The nanobody covered a patch on a HIT family hydrolase from Betaproteobacteria where a strand ran into a tryptophan-bearing loop, beside a helix and the end of the chain. All structures and outcomes here were predicted by a model, and none was measured in an experiment.

Target sequence: MNAGTPGSADATARDVTSCIFCAQQEGVVWWRDAWLRVIEARDEPDYPGFCRLVWNAHVTEFSELSDGERAHLMRALAAVERALRATLNPDKINIASLGNMVAHQHWHVIPRFADDPHFPAPVWAARRREPCARQHAARVAAAAGVGAAVRDALQRELG

Starting nanobody: EVQLVESGGGLVQAGGSLRLSCAASGFTISDYDSDWYRQAPGKQRVVVASISPSGFALYSNSVKGRFTISRDNAKNTVYLQMNSLKPEDTAVYYCAAMLYRAGDPAIDYWGQGTQVTVSS

This is the structural model for those sequences.
């Protein structure tokens, strides 16, 4: 649940105490270090393997990170992407940092398939189709291994 | 018994330097990510520097260029060299050792903290 008021210009300064990521109200954590963590996007059941990289400290804009912190984040994103590709073989990975609803720095990493509900549109656009139930179930089953694959990739890249 | 013991804190004038030490016992510090956190009164505890088992160091934007983390494996000790100190560096500094393996929230060891006070 987003703590901020829609359209608030100062949401991040006032929302630290109510920020879902500061409160760690994000569900399953696949991996963490001192700087960031990777969480399952349980709120996106249409997209098996969808996850988010969340920066641990409450910062809003990408340029507030040091160049070393940004490099760490980018290495983590690449490792997560490779793990998702190896596990799910998607047609594409989408990587995005938006933050209009939750300003705390985070990045979406989303396996996309040509037959997914929104392809080629972003996952937050109007739904274009109902996915095949059998194909979806197969992807859900394959995604059971994504957390472990992500942990292994991040340990290799950042350890 | 596992322990992390910080030392080297104190009162220092702005522009000065301090070197914090974190001595580990009961485990091998170089097998872990070693971190320095700080907590100012009324603020969240935040990481300022880390060093990985492979020796890769990382710094927050607030301290980059002023602080240096290092490790002496023979002494089982991690250091934080703090230069060009500012009043906003005033905090309790904590050493932590974390093992991010196998998807378990890993073994986290924490020291009790050492106070750093930077006067203007």
């Amino acid at each position: 649940m987003n703590a901020g008021t829609p359209g608030s210009a100062d949401a991040t300064a006032r929302d630290v105490t109510s920020c879902i990521f500061c409160a760690q109200q994000e569900g399953v954590v696949w991996w963490r270090d001192a700087w960031l963590r990777v969480i399952e996007a349980r709120d996106e059941p249409d997209y098996p393997g969808f996850c988010r990289l969340v920066w641990n400290a409450h910062v809003t804009e990408f340029s507030e990170l040091s160049d070393g912190e940004r490099a760490h984040l980018m290495r983590a994103l690449a490792a997560v992407e490779r793990a998702l590709r190896a596990t799910l073989n998607p047609d594409k990975i989408n990587i995005a940092s938006l933050g209009n609803m939750v300003a705390h720095q985070h990045w979406h990493v989303i396996p996309r398939f040509a037959d997914d509900p929104h392809f080629p549109a972003p996952v937050w656009a109007a739904r274009r189709r109902e996915p095949c139930a059998r194909q979806h179930a197969a992807r859900v089953a394959a995604a059971a291994g994504v957390g472990a694959a992500v942990r292994d990739a991040l340990q290799r890249e950042l350890g | 018994e596992v322990q992390l013991v910080e030392s080297g804190g104190g009162l220092v004038q702005a522009g000065g330097s301090l070197r914090l030490s974190c001595a580990a016992s009961g485990f091998t510090i170089s097998d872990y990510d070693s971190d320095w956190y700080r907590q100012a009164p009324g603020k969240q505890r935040v990481v300022v520097a880390s060093i990985s088992p492979s020796g890769f160091a990382l710094y927050s934007n607030s301290v980059k260029g002023r602080f240096t983390i290092s490790r002496d494996n023979a002494k089982n000790t991690v250091y934080l060299q703090m230069n060009s100190l500012k009043p906003e560096d005033t905090a309790v500094y904590y050493c932590a050792a974390m093992l991010y393996r196998a998807g378990d929230p890993a073994i986290d060891y924490w020291g009790q903290g050492t106070q750093v006070t930077v006067s203007s």

Residues were numbered sequentially along each chain, with no antibody scheme. At the start, binder Val47, Ser50, Leu58 and Ser60 gathered around target Trp35, while binder Tyr100 lay against target Trp31, Arg32 and Asp33. Each variant was made by mutating the template, the best binder design up to that point.

## Variant 1

The mutations were p.Leu58Ile in CDR2 and p.Pro105Val in CDR3. Leu58 had rested on target Trp35, Gly68 and His72, whereas Pro105 had no lasting contact. Predicted affinity for the target: much worse.

The variant could not be placed reliably. Branching near the backbone may have fitted poorly beside target Trp35, although losing the proline could also have altered CDR3.

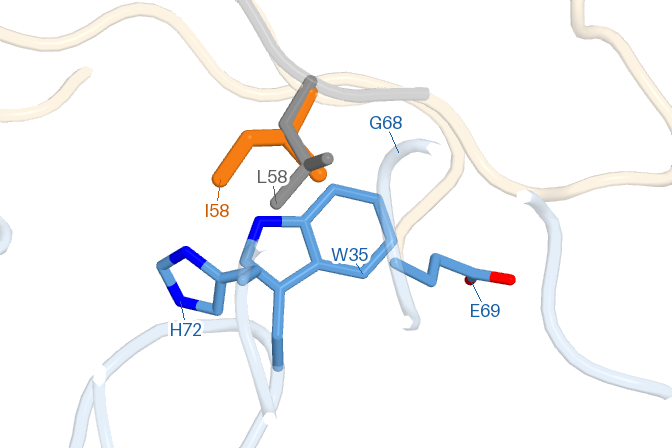
Mutation p.Leu58Ile overlaid on the template's pose, with the old side chain gray, the new one orange, and target Trp35, Gly68, Glu69 and His72 blue. Dashes in these pictures mark polar contacts in a single prediction; the text follows the consensus of the predictions, so the two can differ.

## Variant 2

This variant paired p.Ser34Met in CDR1 with p.Asp108Glu in CDR3. Neither original residue had touched the target consistently. Relative to the template, modelled binding deteriorated sharply.

No dependable pose emerged, and the earlier contacts did not explain the loss. The starting design remained the template.

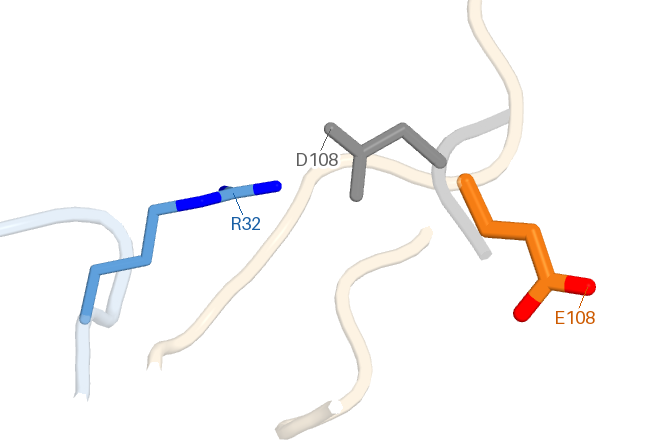
Mutation p.Asp108Glu overlaid on the template's pose, with target Arg32.

## Variant 3

Next came p.Ser52Phe in CDR2 and p.Asp104Gly in CDR3. Ser52 had hydrogen-bonded to the backbone of target Gly159, and Asp104 had no regular partner. With both engineered in, the target was predicted to find the nanobody a tighter partner.

Phe52 gave up the hydrogen bond and settled against target His72, while Gly104 made no steady contact. An aromatic ring against a helix histidine plausibly offered more than a polar bond to a chain end, though the two mutations were not tested separately. Both entered the template.

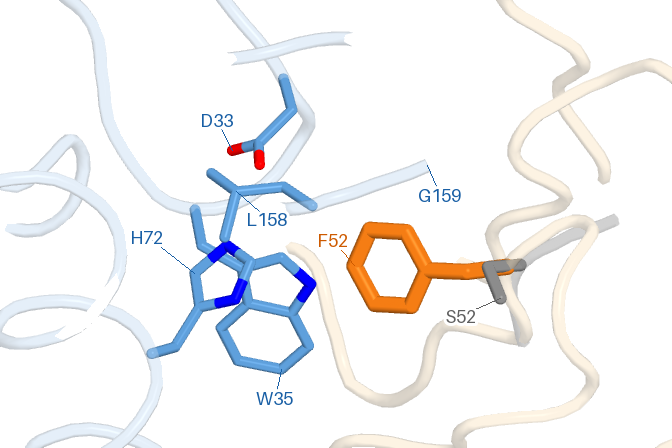
Mutation p.Ser52Phe with target Asp33, Trp35, His72, Leu158 and Gly159.

## Variant 4

Here p.Ile29Val in CDR1 accompanied p.Pro53Lys in CDR2. Ile29 had no stable contact, and Pro53 had leaned on target Gly159. When the pair was applied, binding was expected to strengthen.

Lys53 still met target Gly159, and Val29 remained unengaged. Elsewhere, binder Gln44 reached target Val16, and binder Tyr100 hydrogen-bonded to the backbone of target Arg32. Replacing proline may have relaxed CDR2, or lysine may have suited the target's nearby terminal carboxylate, but a contribution from Val29 could not be excluded. Both were carried forward.

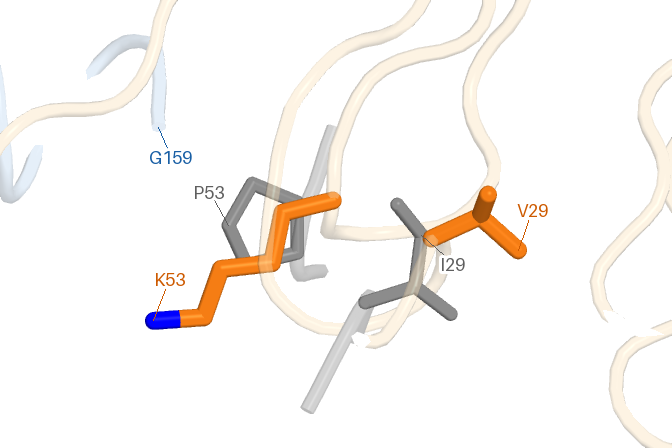
Mutations p.Pro53Lys and p.Ile29Val with target Gly159.

## Variant 5

CDR3 received p.Met98Leu and p.Ala102Gly. Met98 had lain against target Arg32 and Asp33, while Ala102 had no persistent contact. The computed effect on binding was strongly unfavorable.

The complex had no trustworthy arrangement. Leucine may have lacked methionine's reach, and glycine may have loosened the loop.

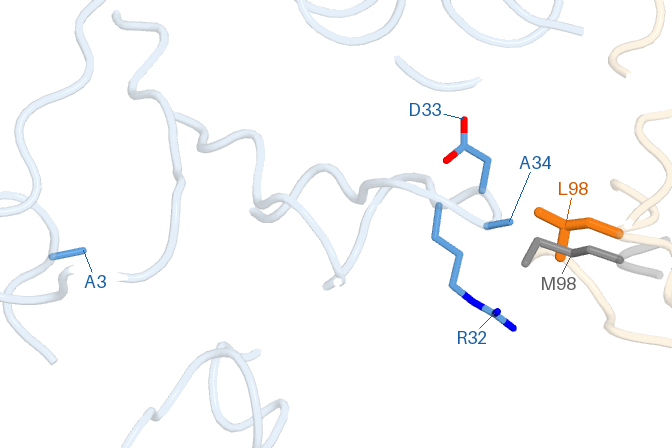
Mutation p.Met98Leu with target Ala3, Arg32, Asp33 and Ala34.

## Variant 6

CDR2 received p.Leu58Lys and p.Tyr59Met. Leu58 had covered target Trp35, Gly68, Glu69 and His72, and Tyr59 had only grazed target Trp35, Ser66 and Glu69. Predicted affinity: greatly reduced.

No convincing pose was found. Burying a lysine charge against the target's tryptophan was a likely cost, though the methionine's share was unknown.

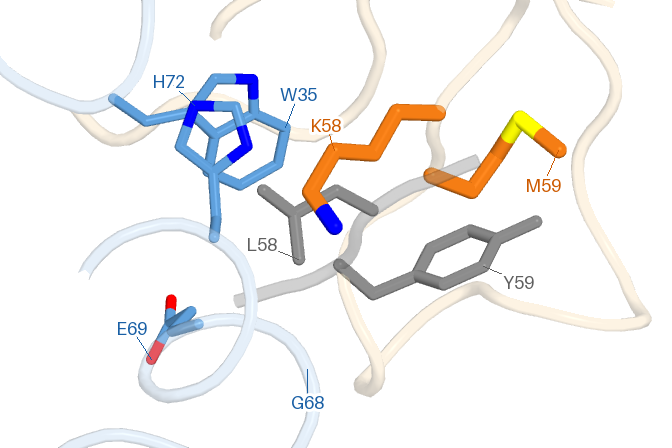
Mutations p.Leu58Lys and p.Tyr59Met with target Trp35, Gly68, Glu69 and His72.

## Variant 7

The single mutation p.Tyr59Ile replaced the tyrosine that had brushed target Trp35, Ser66 and Glu69. Relative to the template, predicted binding persisted about unchanged.

Ile59 skimmed the same residues, and binder Gln44 lost target Val16. The aromatic ring apparently contributed little at this position. The mutation was not kept.

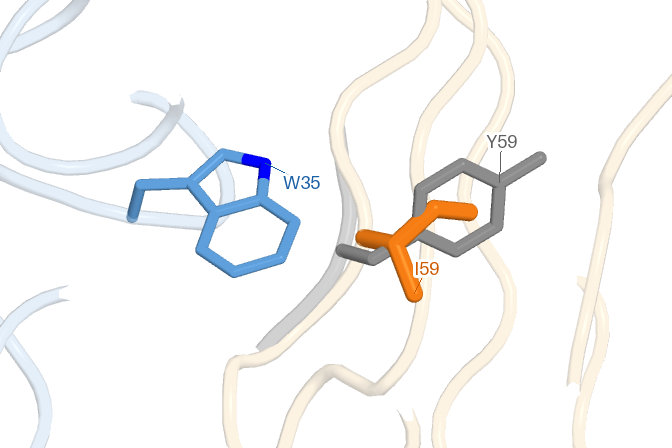
Mutation p.Tyr59Ile with target Trp35.

## Variant 8

In CDR1, p.Asp35Phe replaced an aspartate that had sat against target Ala34. With this change, the nanobody was modelled as a far looser partner.

Its placement on the target became uncertain. A rigid, bulky ring may have been too much for the space beside the target loop.

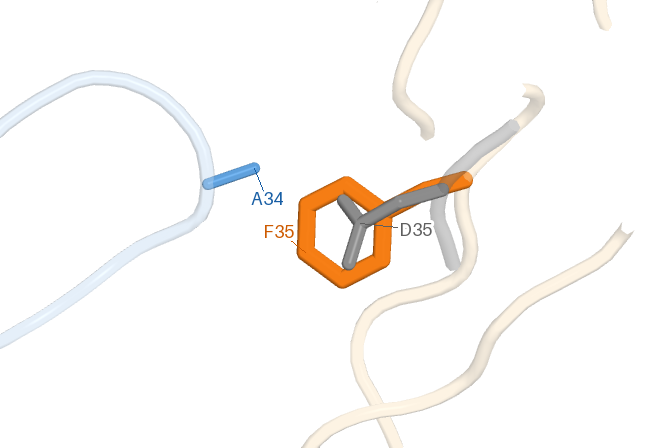
Mutation p.Asp35Phe with target Ala34.

## Variant 9

In CDR2, p.Ala57Thr changed a residue with no sustained target contact. Once it was applied, binding was expected to weaken severely.

Thr57 made no steady contact either, and binder Gln44 lost target Val16. That same loss had been tolerated in variant 7, so the contacts did not account for the result. A branched side chain might have disturbed the backbone next to binder Leu58.

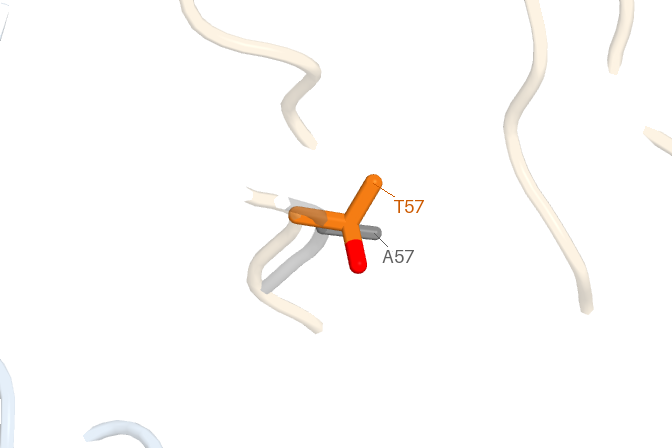
Mutation p.Ala57Thr, with no target residue near enough to draw.

## Variant 10

In CDR3, p.Met98Glu replaced the methionine lying on target Arg32 and Asp33. Its predicted effect on binding was unfavorable.

Glu98 kept target Asp33 and hydrogen-bonded to the backbone of target Ala34, but no longer touched target Arg32. The new bond probably did not repay the lost packing and the placement of one carboxylate beside another.

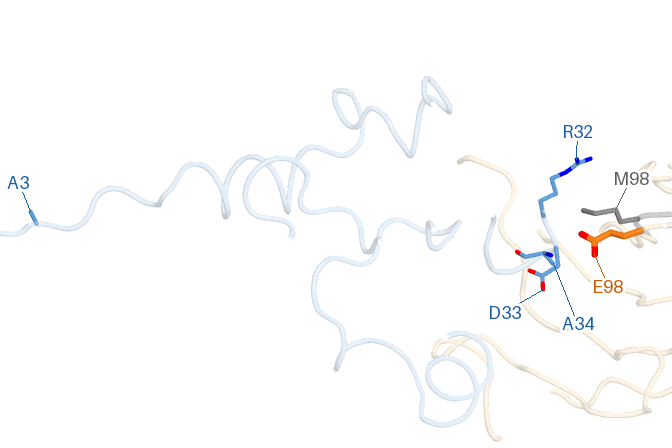
Mutation p.Met98Glu with target Ala3, Arg32, Asp33 and Ala34.

## Variant 11

In CDR2, p.Phe56Asp replaced a ring that had no consistent contact with the target. Computed affinity: improved.

Asp56 had no steady partner either. Binder Asn61 gained contact with target Leu65, while binder Gln44 lost target Val16. The benefit seemed indirect, perhaps from a polar residue favoring a slightly different seating of CDR2. This variant became the template.

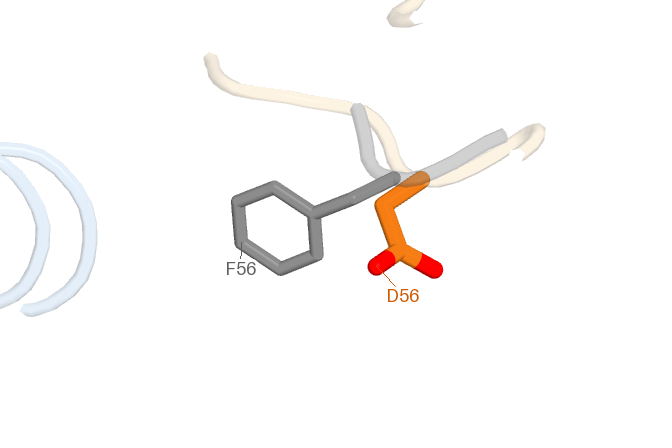
Mutation p.Phe56Asp, with no target residue within drawing distance.

## Variant 12

This variant combined p.Lys53Leu with p.Tyr100Leu. Lys53 had touched target Gly159, and Tyr100, in the current template, had both packed against and hydrogen-bonded to target Arg151. Relative to that template, modelled binding deteriorated.

Leu53 retained target Gly159, but Leu100 had no lasting contact. Leucine offered the arginine neither a hydroxyl nor an aromatic face, which was a plausible cause, although removing the lysine's charge could also have mattered.

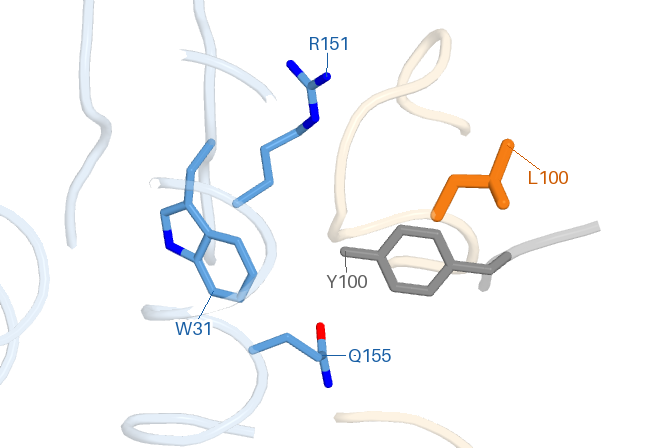
Mutation p.Tyr100Leu with target Trp31, Arg151 and Gln155.

## Variant 13

The mutations p.Met98Leu and p.Asp108Glu were tried together. Both template residues engaged target Arg32, Met98 by packing and Asp108, by this stage, through a salt bridge. With the pair built in, the target was predicted to find the nanobody a looser partner.

Leu98 and Glu108 preserved those interactions, yet binder Asn61 lost its contact with target Leu65 and its backbone hydrogen bond to target Glu69. Different side-chain shapes around the arginine may have tilted the binder away from the helix.

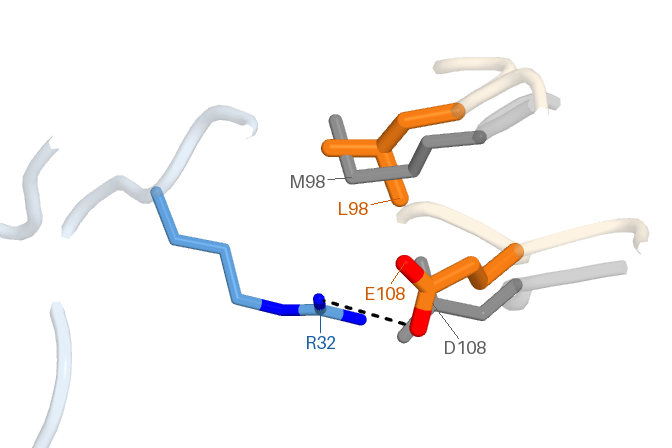
Mutations p.Met98Leu and p.Asp108Glu with target Arg32.

## Variant 14

Here p.Met98Leu was paired with p.Ala106Leu, also in CDR3. Met98 had rested on target Arg32, which Ala106 had only just reached. When both were applied, binding was expected to weaken.

Each leucine reproduced its predecessor's contact, but binder Asn61 again lost its links to target Leu65 and Glu69. Every variant containing Leu98 had fared worse, suggesting a preference for unbranched methionine, although that mutation was never tested alone.

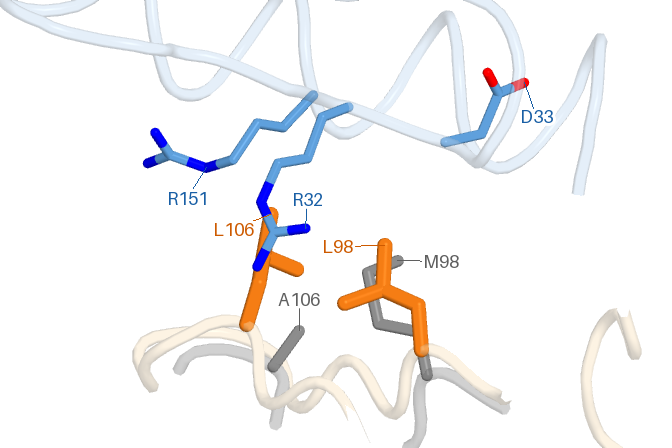
Mutations p.Met98Leu and p.Ala106Leu with target Arg32, Asp33 and Arg151.

## Variant 15

CDR2 received p.Phe52Ile and p.Tyr59Arg. Phe52 had pressed against target His72, and the backbone of Tyr59 had hydrogen-bonded to target Ser66. The modelled effect on binding was highly unfavorable.

No reliable complex was obtained. Since position 59 had accepted isoleucine, loss of the ring at 52 was a reasonable suspect, but arginine's length and charge could have imposed their own cost.

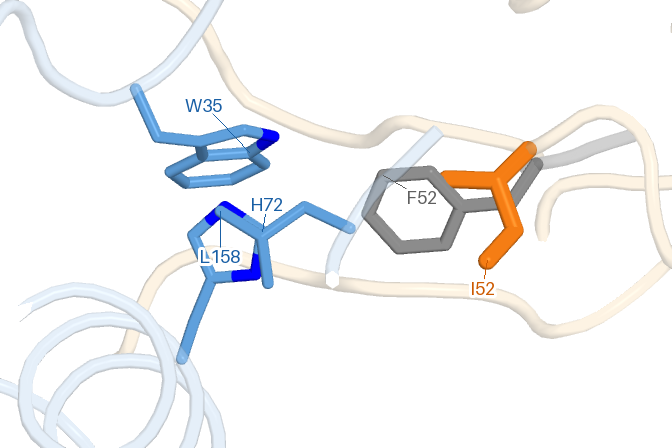
Mutation p.Phe52Ile overlaid on the template's pose, with target Trp35, His72 and Leu158.

## Variant 16

The mutations were p.Lys53Tyr and p.Tyr100Glu. Lys53 had met target Gly159, and Tyr100 had held target Arg151 through packing and a hydrogen bond. Predicted affinity: far lower.

The binding pose was left unresolved. Glutamate could in principle pair with arginine, but charge may have been no substitute for the ring. A tyrosine at 53 might also have crowded the target's chain end.

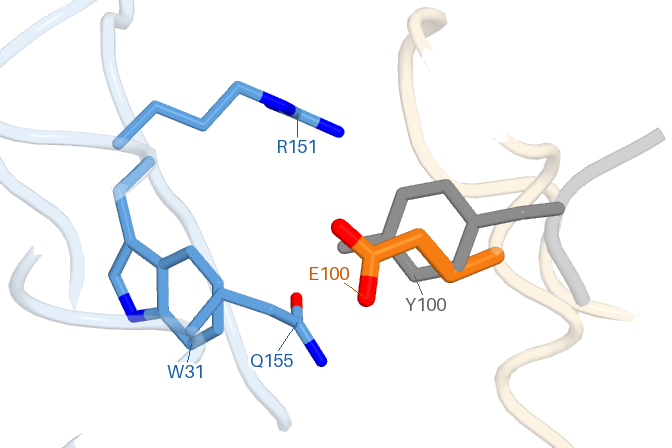
Mutation p.Tyr100Glu overlaid on the template's pose, with target Trp31, Arg151 and Gln155.

## Variant 17

This variant joined p.Asp35Met with p.Leu58Met. Binder Asp35 had touched target Ala34, and Leu58 had covered target Trp35, Gly68, Glu69 and His72. Relative to the template, computed binding stayed about level.

Both methionines kept those contacts, and Met58 also reached target Trp55. Binder Tyr100 added target Asp33 and Gly159, while binder Tyr37 lost target Ala34 and binder Met98 lost target Arg32. Flexible side chains apparently fitted both sites, with gains and losses roughly cancelling. The template was retained.

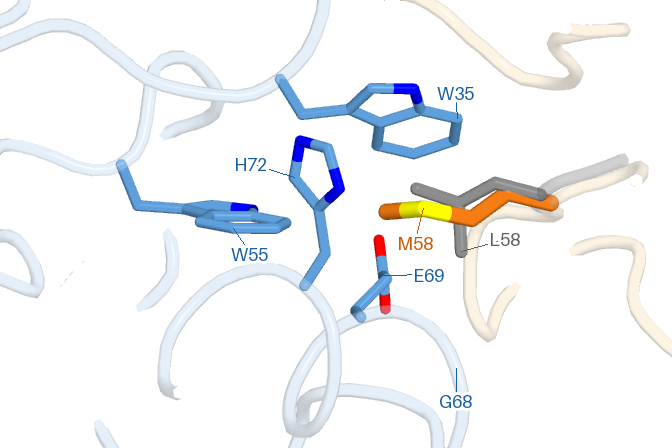
Mutation p.Leu58Met with target Trp35, Trp55, Gly68, Glu69 and His72.

## Variant 18

CDR2 received p.Ser50Ile and p.Lys53Gly. Ser50 had nestled against target Trp35 and hydrogen-bonded to it, and Lys53 had touched target Gly159. With these engineered in, the nanobody was predicted to be a much looser partner.

It could not be positioned with confidence. Isoleucine removed the hydroxyl and probably crowded the tryptophan, while glycine may have made CDR2 too mobile.

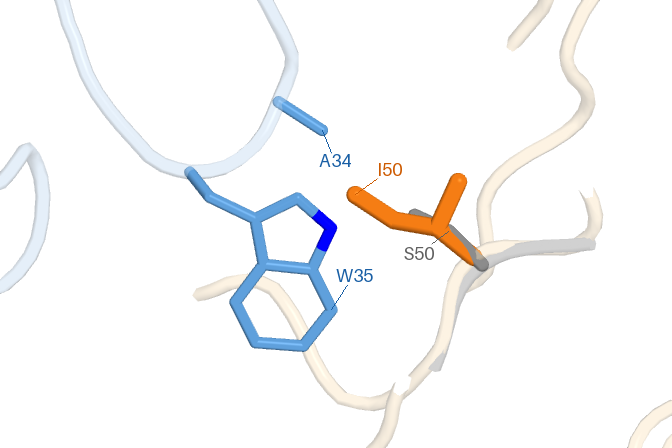
Mutation p.Ser50Ile overlaid on the template's pose, with target Ala34 and Trp35.

## The resulting design

The best design was variant 11, carrying p.Ile29Val, p.Ser52Phe, p.Pro53Lys, p.Phe56Asp and p.Asp104Gly. Its predicted binding was far better than that of the starting nanobody.

Final sequence: EVQLVESGGGLVQAGGSLRLSCAASGFTVSDYDSDWYRQAPGKQRVVVASIFKSGDALYSNSVKGRFTISRDNAKNTVYLQMNSLKPEDTAVYYCAAMLYRAGGPAIDYWGQGTQVTVSS

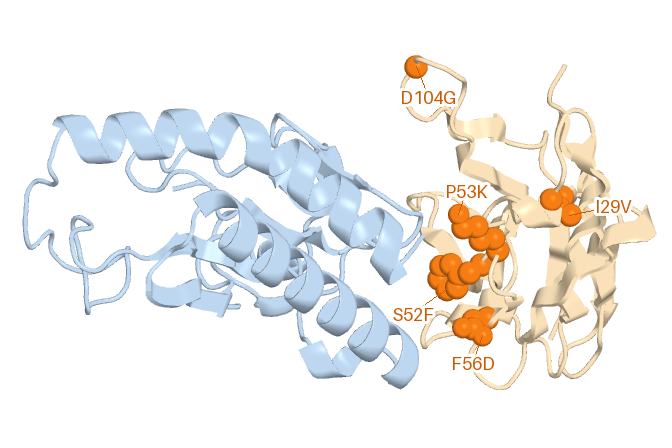
The whole final complex, with the target pale blue, the binder pale orange and side chains that differ from the start as orange spheres.

## What the predictions favored

The interface centered on target Trp35, enclosed by binder Val47, Ser50, Leu58 and Ser60. The predictions favored a small hydrogen-bonding side chain at binder position 50, leucine or methionine at 58, and an aromatic ring at 52 against target His72. Binder Asn61 and the backbone of Tyr59 secured the region around target Ser66.

In CDR3, the preferred arrangement put Met98 and Asp108 on target Arg32, and Tyr100 on target Arg151. At the binder's margins, aspartate outperformed phenylalanine at 56, lysine at 53 belonged to a favorable pair, and 59 tolerated isoleucine.

The clearest things to avoid, each tested alone, were phenylalanine at binder position 35, threonine at 57 and glutamate at 98. With less certainty, because the mutations came in pairs, the predictions also disfavored bulk at 50, isoleucine or lysine at 58, leucine at 98, and loss of the ring at 52 or 100.